# Designing a minibinder against a resolvase HTH domain-containing protein

The binder covers the C-terminal part of its target, a resolvase HTH domain-containing protein: an exposed strand and the helices that follow it. It starts as an 85-residue minibinder that lays its third strand alongside the target's strand and sets its two helices against the neighbouring, largely hydrophobic surface. All structures and binding effects described here are computed, not measured.

Target sequence: MISIEQEQEVIRLYRGRKNSIKQIMAKTGVRSEQTIYRILSANNVPLLKKRKPTKRISVGLDEEAERIIRKARPRNVSEFVSEMIKRGYEKL

Starting binder: GFRFRFKNENGELAEFDPDGEELAAENEEERAEAAAAATASFYLRLALGLPLTAEPESVVEVEVDEELFELLRETVRIMRRYLRS

Structure prediction before any mutation:
């Protein structure tokens, strides 16, 4: 059973944008993520945008590849390289 | 066999043999990361029209979603066949 105080603390912590769902559970004593989401939904608290899980990989560059990337001056090198990887895959 | 060179998490040059185990890898997660990195470098070079094997001079960290990571890991066999032909 979730107290009014617990419910209000969940909302406050979520809106503060500094706590993960698991941190909110730990700080409020709410035992499931589902209960957190029910509290937020019942109080019309909009959910923060979730990021897709990602992995970091270290891609080696030779002098020519590095020169091409520098010349392109991408705003985000990681996105540029990821897009090129996809294009290479599609060529096969 | 074909060997692919990449920089590991310590910035050291390592070799990956698509037919064998990663020389620097000590666990399955490191092997998967090495395979994904090797395949990513291969596809990058293919897209840029560069020689498919080269000595790396630097490393760029790339964020890829889990779906792309698994694709890269799983397709190392395709890279291997392409490089042999």
């Amino acid at each position: 059973m979730i107290s009014i105080e617990q419910e209000q603390e969940v909302i406050r912590l979520y809106r503060g944008r500094k706590n993960s769902i698991k941190q909110i559970m730990a700080k409020t004593g709410v035992r499931s993520e589902q209960t957190i989401y029910r509290i937020l939904s019942a109080n019309n608290v909009p959910l923060l945008k979730k990021r897709k899980p990602t992995k970091r990989i270290s891609v080696g560059l030779d002098e020519e590849a590095e020169r091409i990337i520098r010349k392109a001056r991408p705003r985000n090198v990681s996105e540029f390289v990821s897009e090129m990887i996809k294009r290479g895959y599609e060529k096969l | 066999g074909f060997r692919f060179r990449f920089k590991n998490e310590n910035g050291e040059l390592a070799e990956f043999d698509p037919d064998g185990e990663e020389l620097a890898a000590e666990n399955e997660e490191e092997r998967a990361e090495a395979a994904a990195a090797a395949t990513a470098s291969f596809y990058l070079r293919l897209a840029l029209g560069l020689p498919l094997t080269a000595e790396p001079e630097s490393v760029v960290e790339v964020e890829v979603d889990e779906e792309l990571f698994e694709l890269l890991r799983e397709t190392v066999r395709i890279m291997r066949r392409y490089l042999r032909s």

Mutations always refer to the binder. Each variant is made from, and compared with, the current lead, initially the starting design.

## 1. What do L50H, S58N and L71V do together?

They are expected to reduce affinity, and are dropped. Binder loop residue L50 lies against target E64, A65 and I68, whereas histidine reaches only E64. The binder's N58 and V71 keep their predecessors' contacts. Lost hydrophobic cover at position 50 is a plausible cause, though no mutation is tested alone.

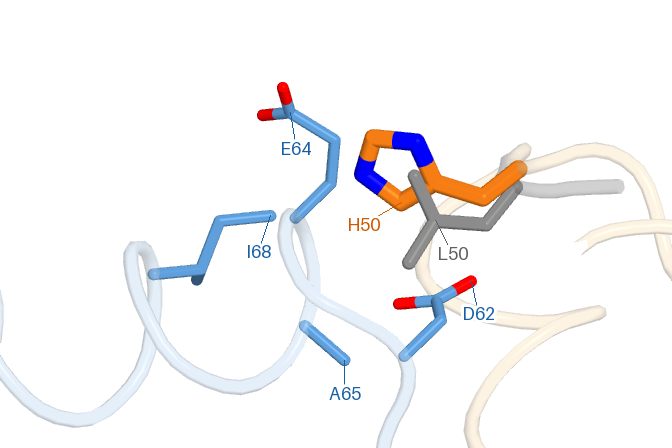
L50H near target D62, E64, A65 and I68, with the old side chain gray, the new one orange and target residues blue. Each close-up shows one of several predicted models, with close polar atoms joined by dashes; the description keeps to bonds found in a majority of the models.

## 2. How does L46W fare in the first helix?

The modelled interaction gets weaker, so leucine stays. Tryptophan meets the same target residues, G88, K91 and L92, but binder Y82 loses touch with L92. The bulky ring may crowd the end of the target's helix.

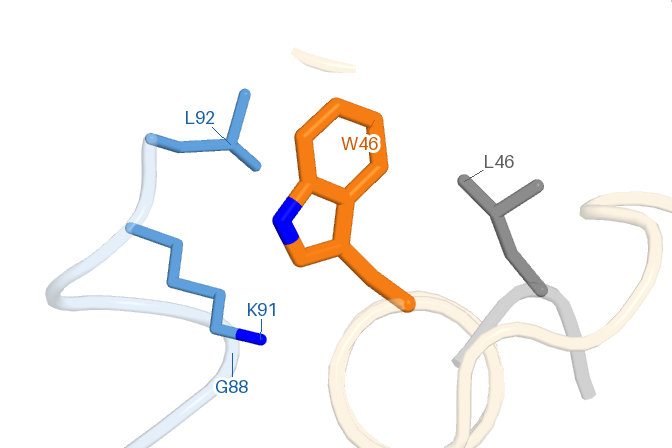
L46W beside target G88, K91 and L92.

## 3. What follows from the charge reversal E61K?

The variant scores level with the current lead and is not kept. On the binder's third strand, glutamate hydrogen-bonds to target S58, while lysine only grazes that area. The bond appears dispensable.

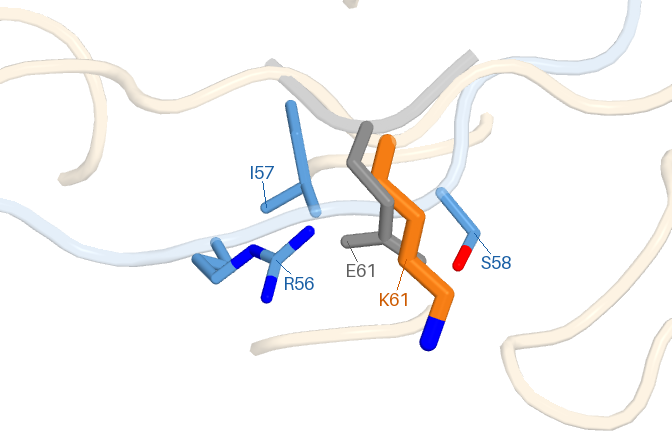
E61K with target R56, I57 and S58.

## 4. What happens with A40K?

The binder is far less likely to bind, by the model, and alanine stays. A40, in the first helix, rests against target I85. With lysine, no reliable arrangement of the complex emerges. A long, charged side chain probably cannot fit this close, hydrophobic spot.

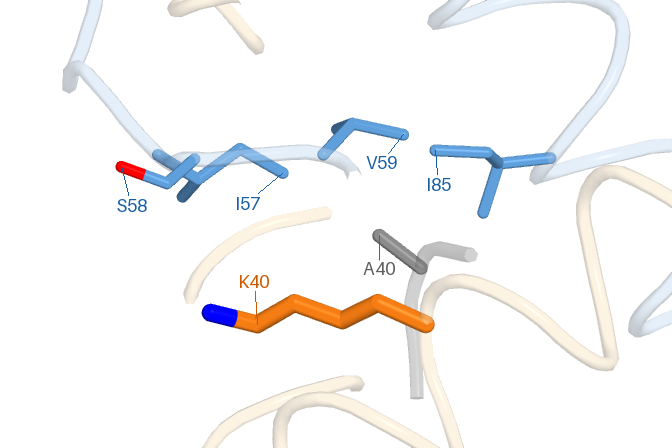
A40K near target I57, S58, V59 and I85.

## 5. How does Y43V compare?

Predicted affinity is essentially unchanged, and the mutation is set aside. In the first helix, valine touches target I85, G88, Y89 and L92, just as tyrosine does, while a few contacts shift elsewhere. A smaller hydrophobic side chain seems sufficient here.

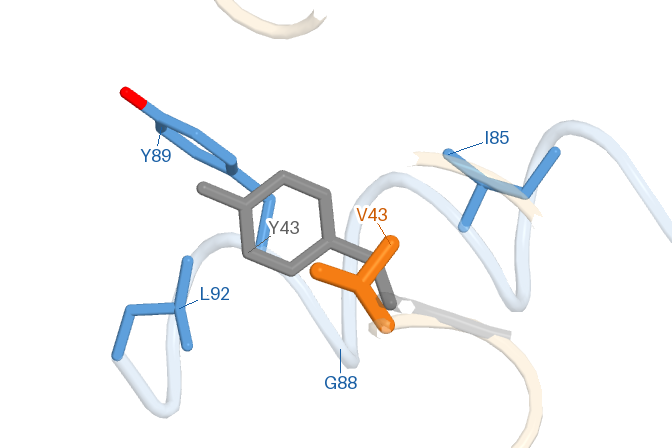
Y43V against target I85, G88, Y89 and L92.

## 6. What does L44Y bring to the first helix?

The modelled interaction is about as strong as before, so leucine remains. It contacts target V81 and M84. Tyrosine gives up V81, spreads across target V59, L61, A65, M84 and I85, and hydrogen-bonds to the G60 backbone. There is evidently room for a ring, but wider contact brings no predicted gain.

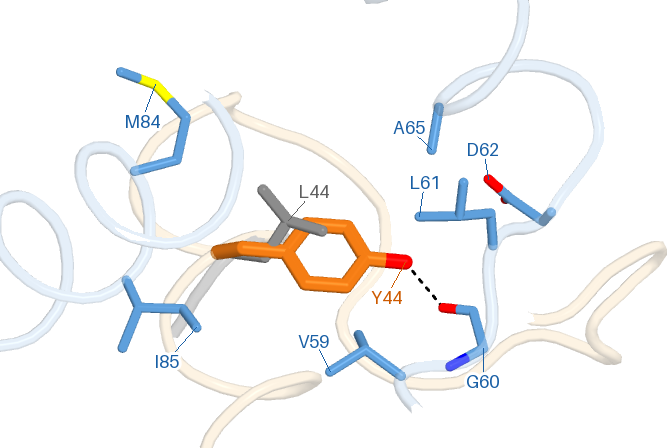
L44Y among target V59, G60, L61, A65, M84 and I85.

## 7. What comes of combining L71I, L72G and I78W?

This variant scores far below the current lead and is discarded. In the binder's second helix, L71 originally leans on target Y89, while L72 and I78 only brush the target. The mutant cannot be placed with confidence. Glycine might destabilize the helix, or tryptophan might crowd its neighbours, but the effects cannot be separated.

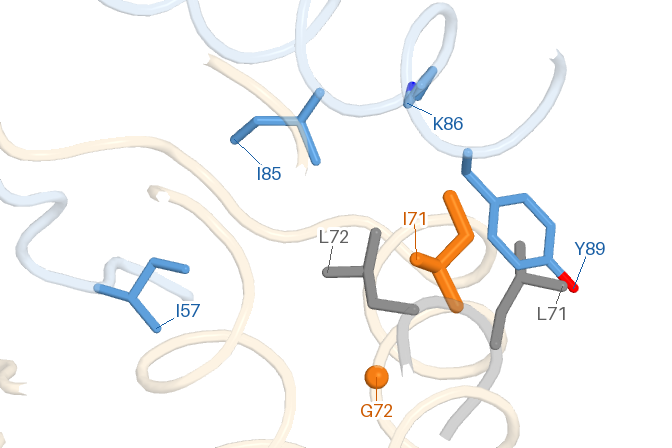
L71I and L72G near target I57, I85, K86 and Y89.

## 8. What is the effect of E63W on the third strand?

Affinity is expected to stay about the same, and glutamate is retained. Tryptophan preserves the backbone-mediated hydrogen bond to target S78 and adds contact with target P53, K55 and R56. Covering these probably exposed residues seems to earn little.

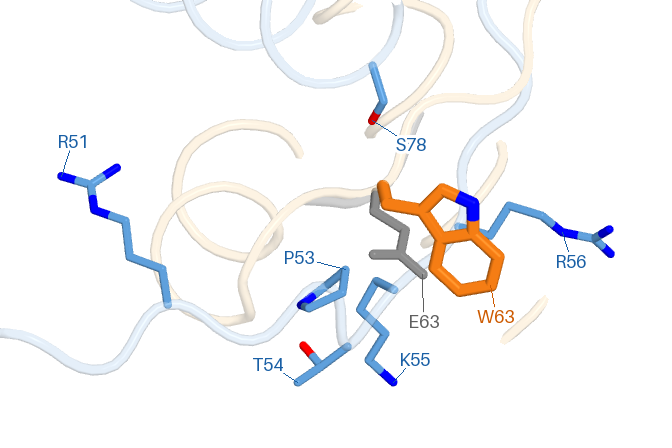
E63W beside target P53, K55, R56 and S78.

## 9. What does E33Q do in the first helix?

It is expected to enhance affinity, and this variant becomes the current lead. Binder E33 has no lasting contact with the target, whereas glutamine hydrogen-bonds to the backbone of target R56. Binder E66 also gains contact with target K55. Unlike a charged carboxylate, an amide can donate a hydrogen bond, which may explain the gain.

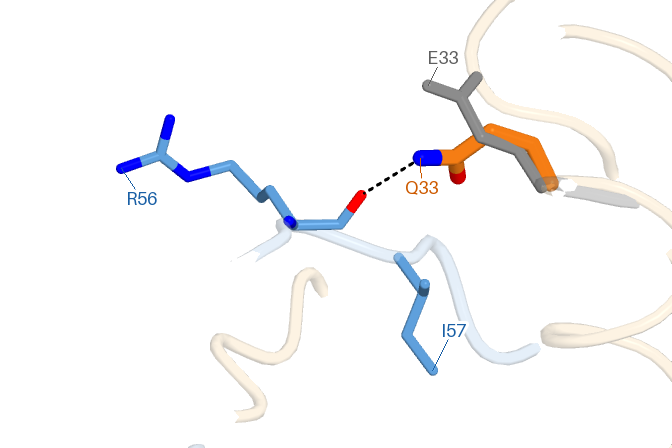
E33Q next to target R56 and I57.

## 10. How does the shorter acid of E63D perform?

It scores about the same as the current lead and is not adopted. Binder E63 now forms a salt bridge with target R56. Aspartate keeps that and the bond to target S78, although binder E61 loses its own bridge to R56. Side-chain length seems to matter little here.

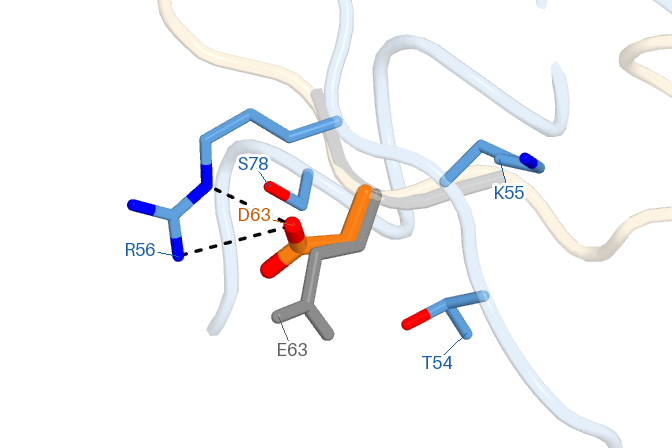
E63D with target T54, K55, R56 and S78.

## 11. What does V60I change in the paired strand?

The model finds binding about equally likely, so valine stays. Isoleucine preserves the backbone hydrogen bond to target V59 and the contact with target L61, but no longer nestles against V59. Both side chains are hydrophobic and β-branched, which suits a strand.

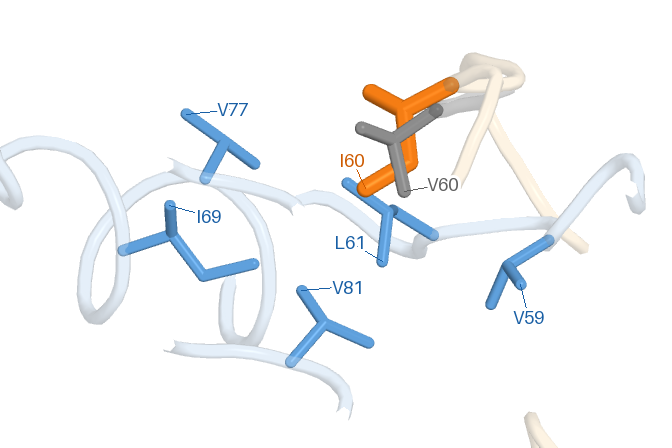
V60I near target V59, L61, I69, V77 and V81.

## 12. What happens when K7L alters the first strand?

The modelled interaction holds steady, and the mutation is left behind. Lysine only skims target S58, and leucine makes no persistent contact, so neither seems to contribute much.

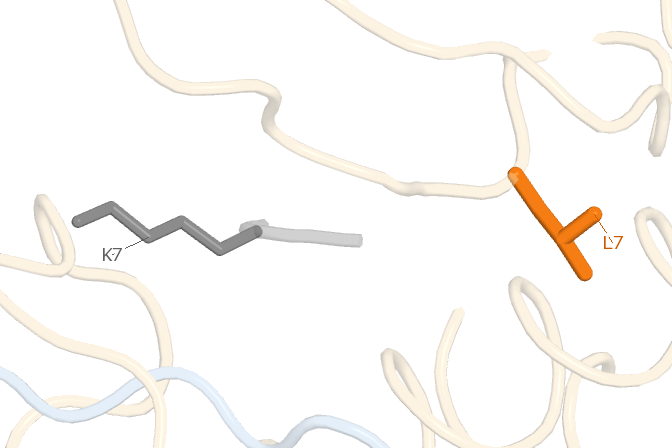
K7L, with the old binder laid onto the new pose and no target residue close enough to draw.

## 13. How does V62L sit with the target?

Predicted affinity hardly moves, and valine is kept. Both residues hydrogen-bond through the backbone to target I57 and fit against target V59, S78 and V81. Leucine adds packing against I57. The site appears to accept either aliphatic side chain.

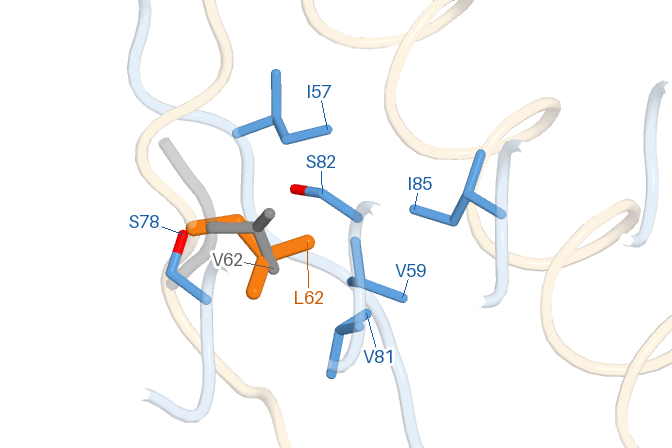
V62L among target I57, V59, S78 and V81.

## 14. What results from I78Q in the second helix?

By the model, the binder is more likely to bind, and I78Q joins E33Q in the current lead. Isoleucine lies at the fringe of target L92, and glutamine has no stable target contact in this variant. The contacts do not explain the gain.

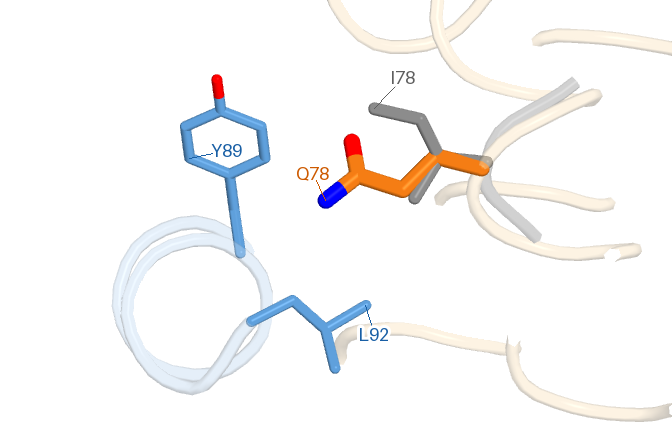
I78Q near target Y89 and L92.

## 15. What do K7M, V60I and T75G do in combination?

The modelled interaction gets stronger, and all three are carried forward. Binder M7 settles against target G60, which lysine only grazed. I60 trades side-chain contact with target V59 for V81, and G75 gives up threonine's faint touch on target Y89.

Binder N8 and S41 gain hydrogen bonds to target S58 and G60, respectively, while binder R45 loses its salt bridge to target D62. A closer fit along the target's strand may be responsible. V60I alone was neutral in an earlier lead, and no single mutation can be credited.

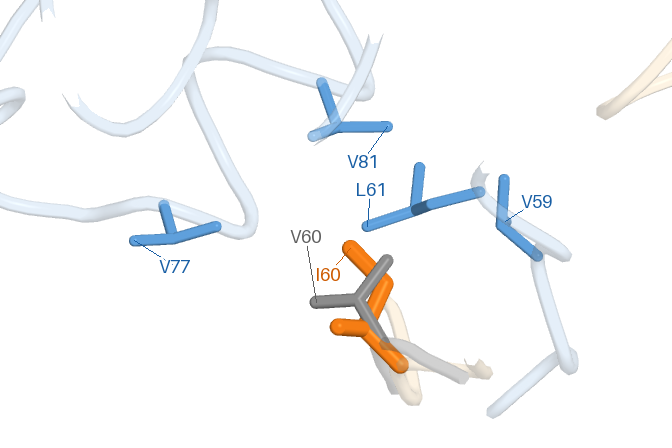
V60I with target V59, L61, V77 and V81.

## 16. How does F42K affect the first helix?

Affinity is expected to fall, so phenylalanine stays. Its ring covers target L92, whereas lysine finds no steady partner. Binder Y43 picks up contact with L92, but binder M7 and N8 lose their hold on the target's strand. The patch at L92 seems to prefer a hydrophobic partner at position 42.

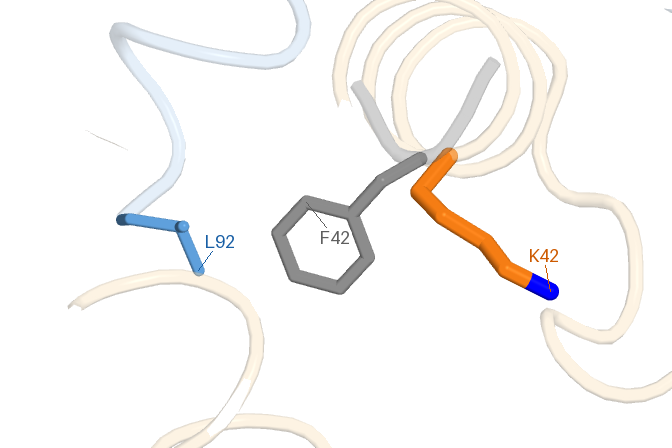
F42K beside target L92.

## 17. What difference does F69L make?

It scores on a par with the current lead and is not taken up. From the second helix, phenylalanine reaches target K55 and I57, while leucine reaches only K55. The hydrogen bonds from binder Q33 and S41 also disappear, suggesting that neither is indispensable by itself.

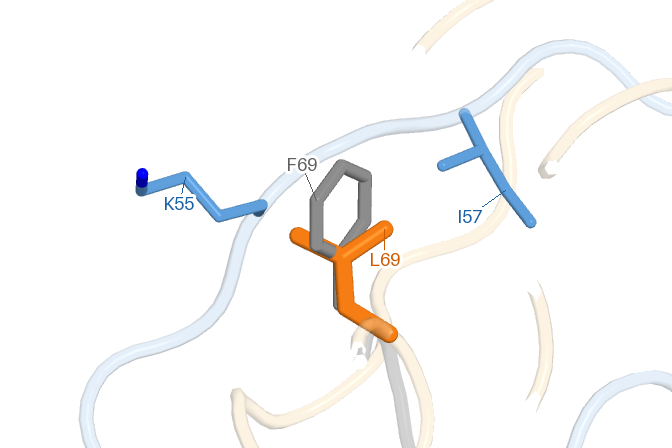
F69L next to target K55 and I57.

## 18. What is the joint effect of Y43N, E61D and L68V?

They are expected to reduce affinity sharply and are rejected. Binder N43 hydrogen-bonds to the backbone of target I85 but loses tyrosine's contact with Y89. D61 gains contact with target R56 and S58, while V68 largely withdraws from target K86. Several hydrogen bonds elsewhere are lost and others form.

Since valine was tolerated at position 43, asparagine's polarity is a likelier problem than its size, although the other mutations may share responsibility.

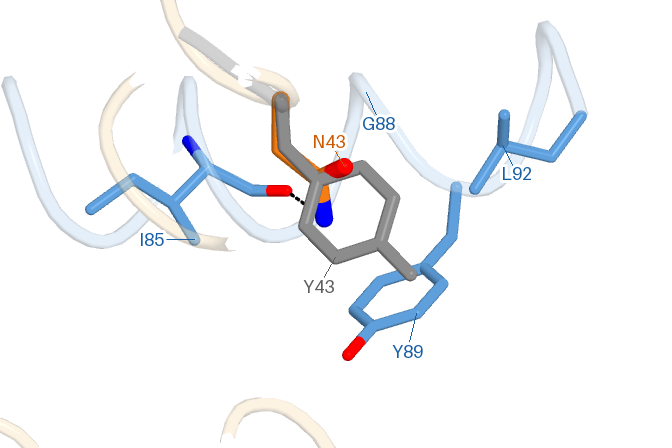
Y43N against target I85, G88, Y89 and L92.

## 19. How do E57K, V59A and V62E act on the third strand?

The modelled interaction becomes much weaker, and the current lead stands. K57 removes a negative charge near target E63 and E66, which should be favorable, but loses packing against E63. A59 has little of valine's contact with target S58. E62 gains a hydrogen bond to target S82 but loses V81.

Placing a charge where valine and leucine both fit may be the main cost, though it is not tested separately.

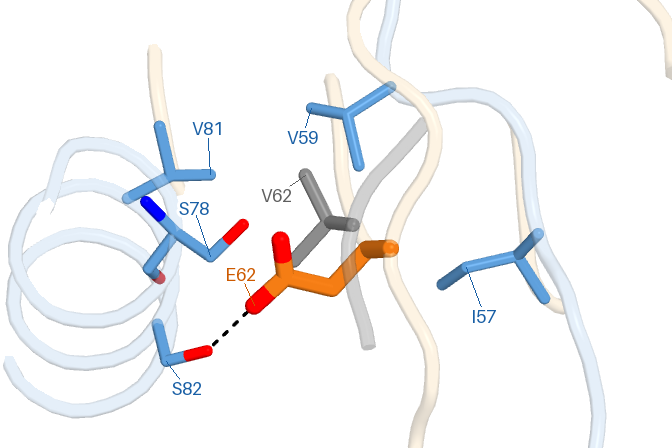
V62E among target I57, V59, S78, V81 and S82.

## Which design comes out best?

Variant 15 does, carrying K7M, E33Q, V60I, T75G and I78Q. It scores far above the starting design, and its interface is predicted with confidence.

Final binder: GFRFRFMNENGELAEFDPDGEELAAENEEERAQAAAAATASFYLRLALGLPLTAEPESVIEVEVDEELFELLREGVRQMRRYLRS

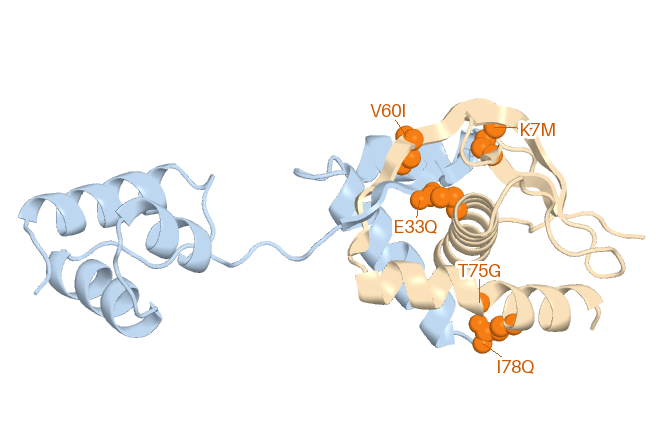
The final complex, with the target pale blue, the binder pale orange and side chains that differ from the start as orange spheres.

## What does this target want from a binder?

The predictions favor a strand, binder positions 57 to 64, whose backbone pairs with target K55 to L61. Positions 60 and 62 suit aliphatic side chains facing target V59, L61 and V81, while 61 and 63 tolerate varied substitutions. Glutamine at 33 can hydrogen-bond to the target strand's backbone.

Against the target's helices, the model favors a small residue at binder position 40 and hydrophobic ones at 42, 43, 44, 46 and 50. Together these cover the surface around target A65, I68, M84, I85, Y89 and L92. At the rim, binder position 78 does better with glutamine than isoleucine, for unclear reasons.

The predictions argue against lysine at binder positions 40 and 42 and tryptophan at 46. Less certainly, because they come from combined mutations, they disfavor polar residues at 43 and 50 and an acid at 62. Extra contacts alone do not ensure stronger predicted binding.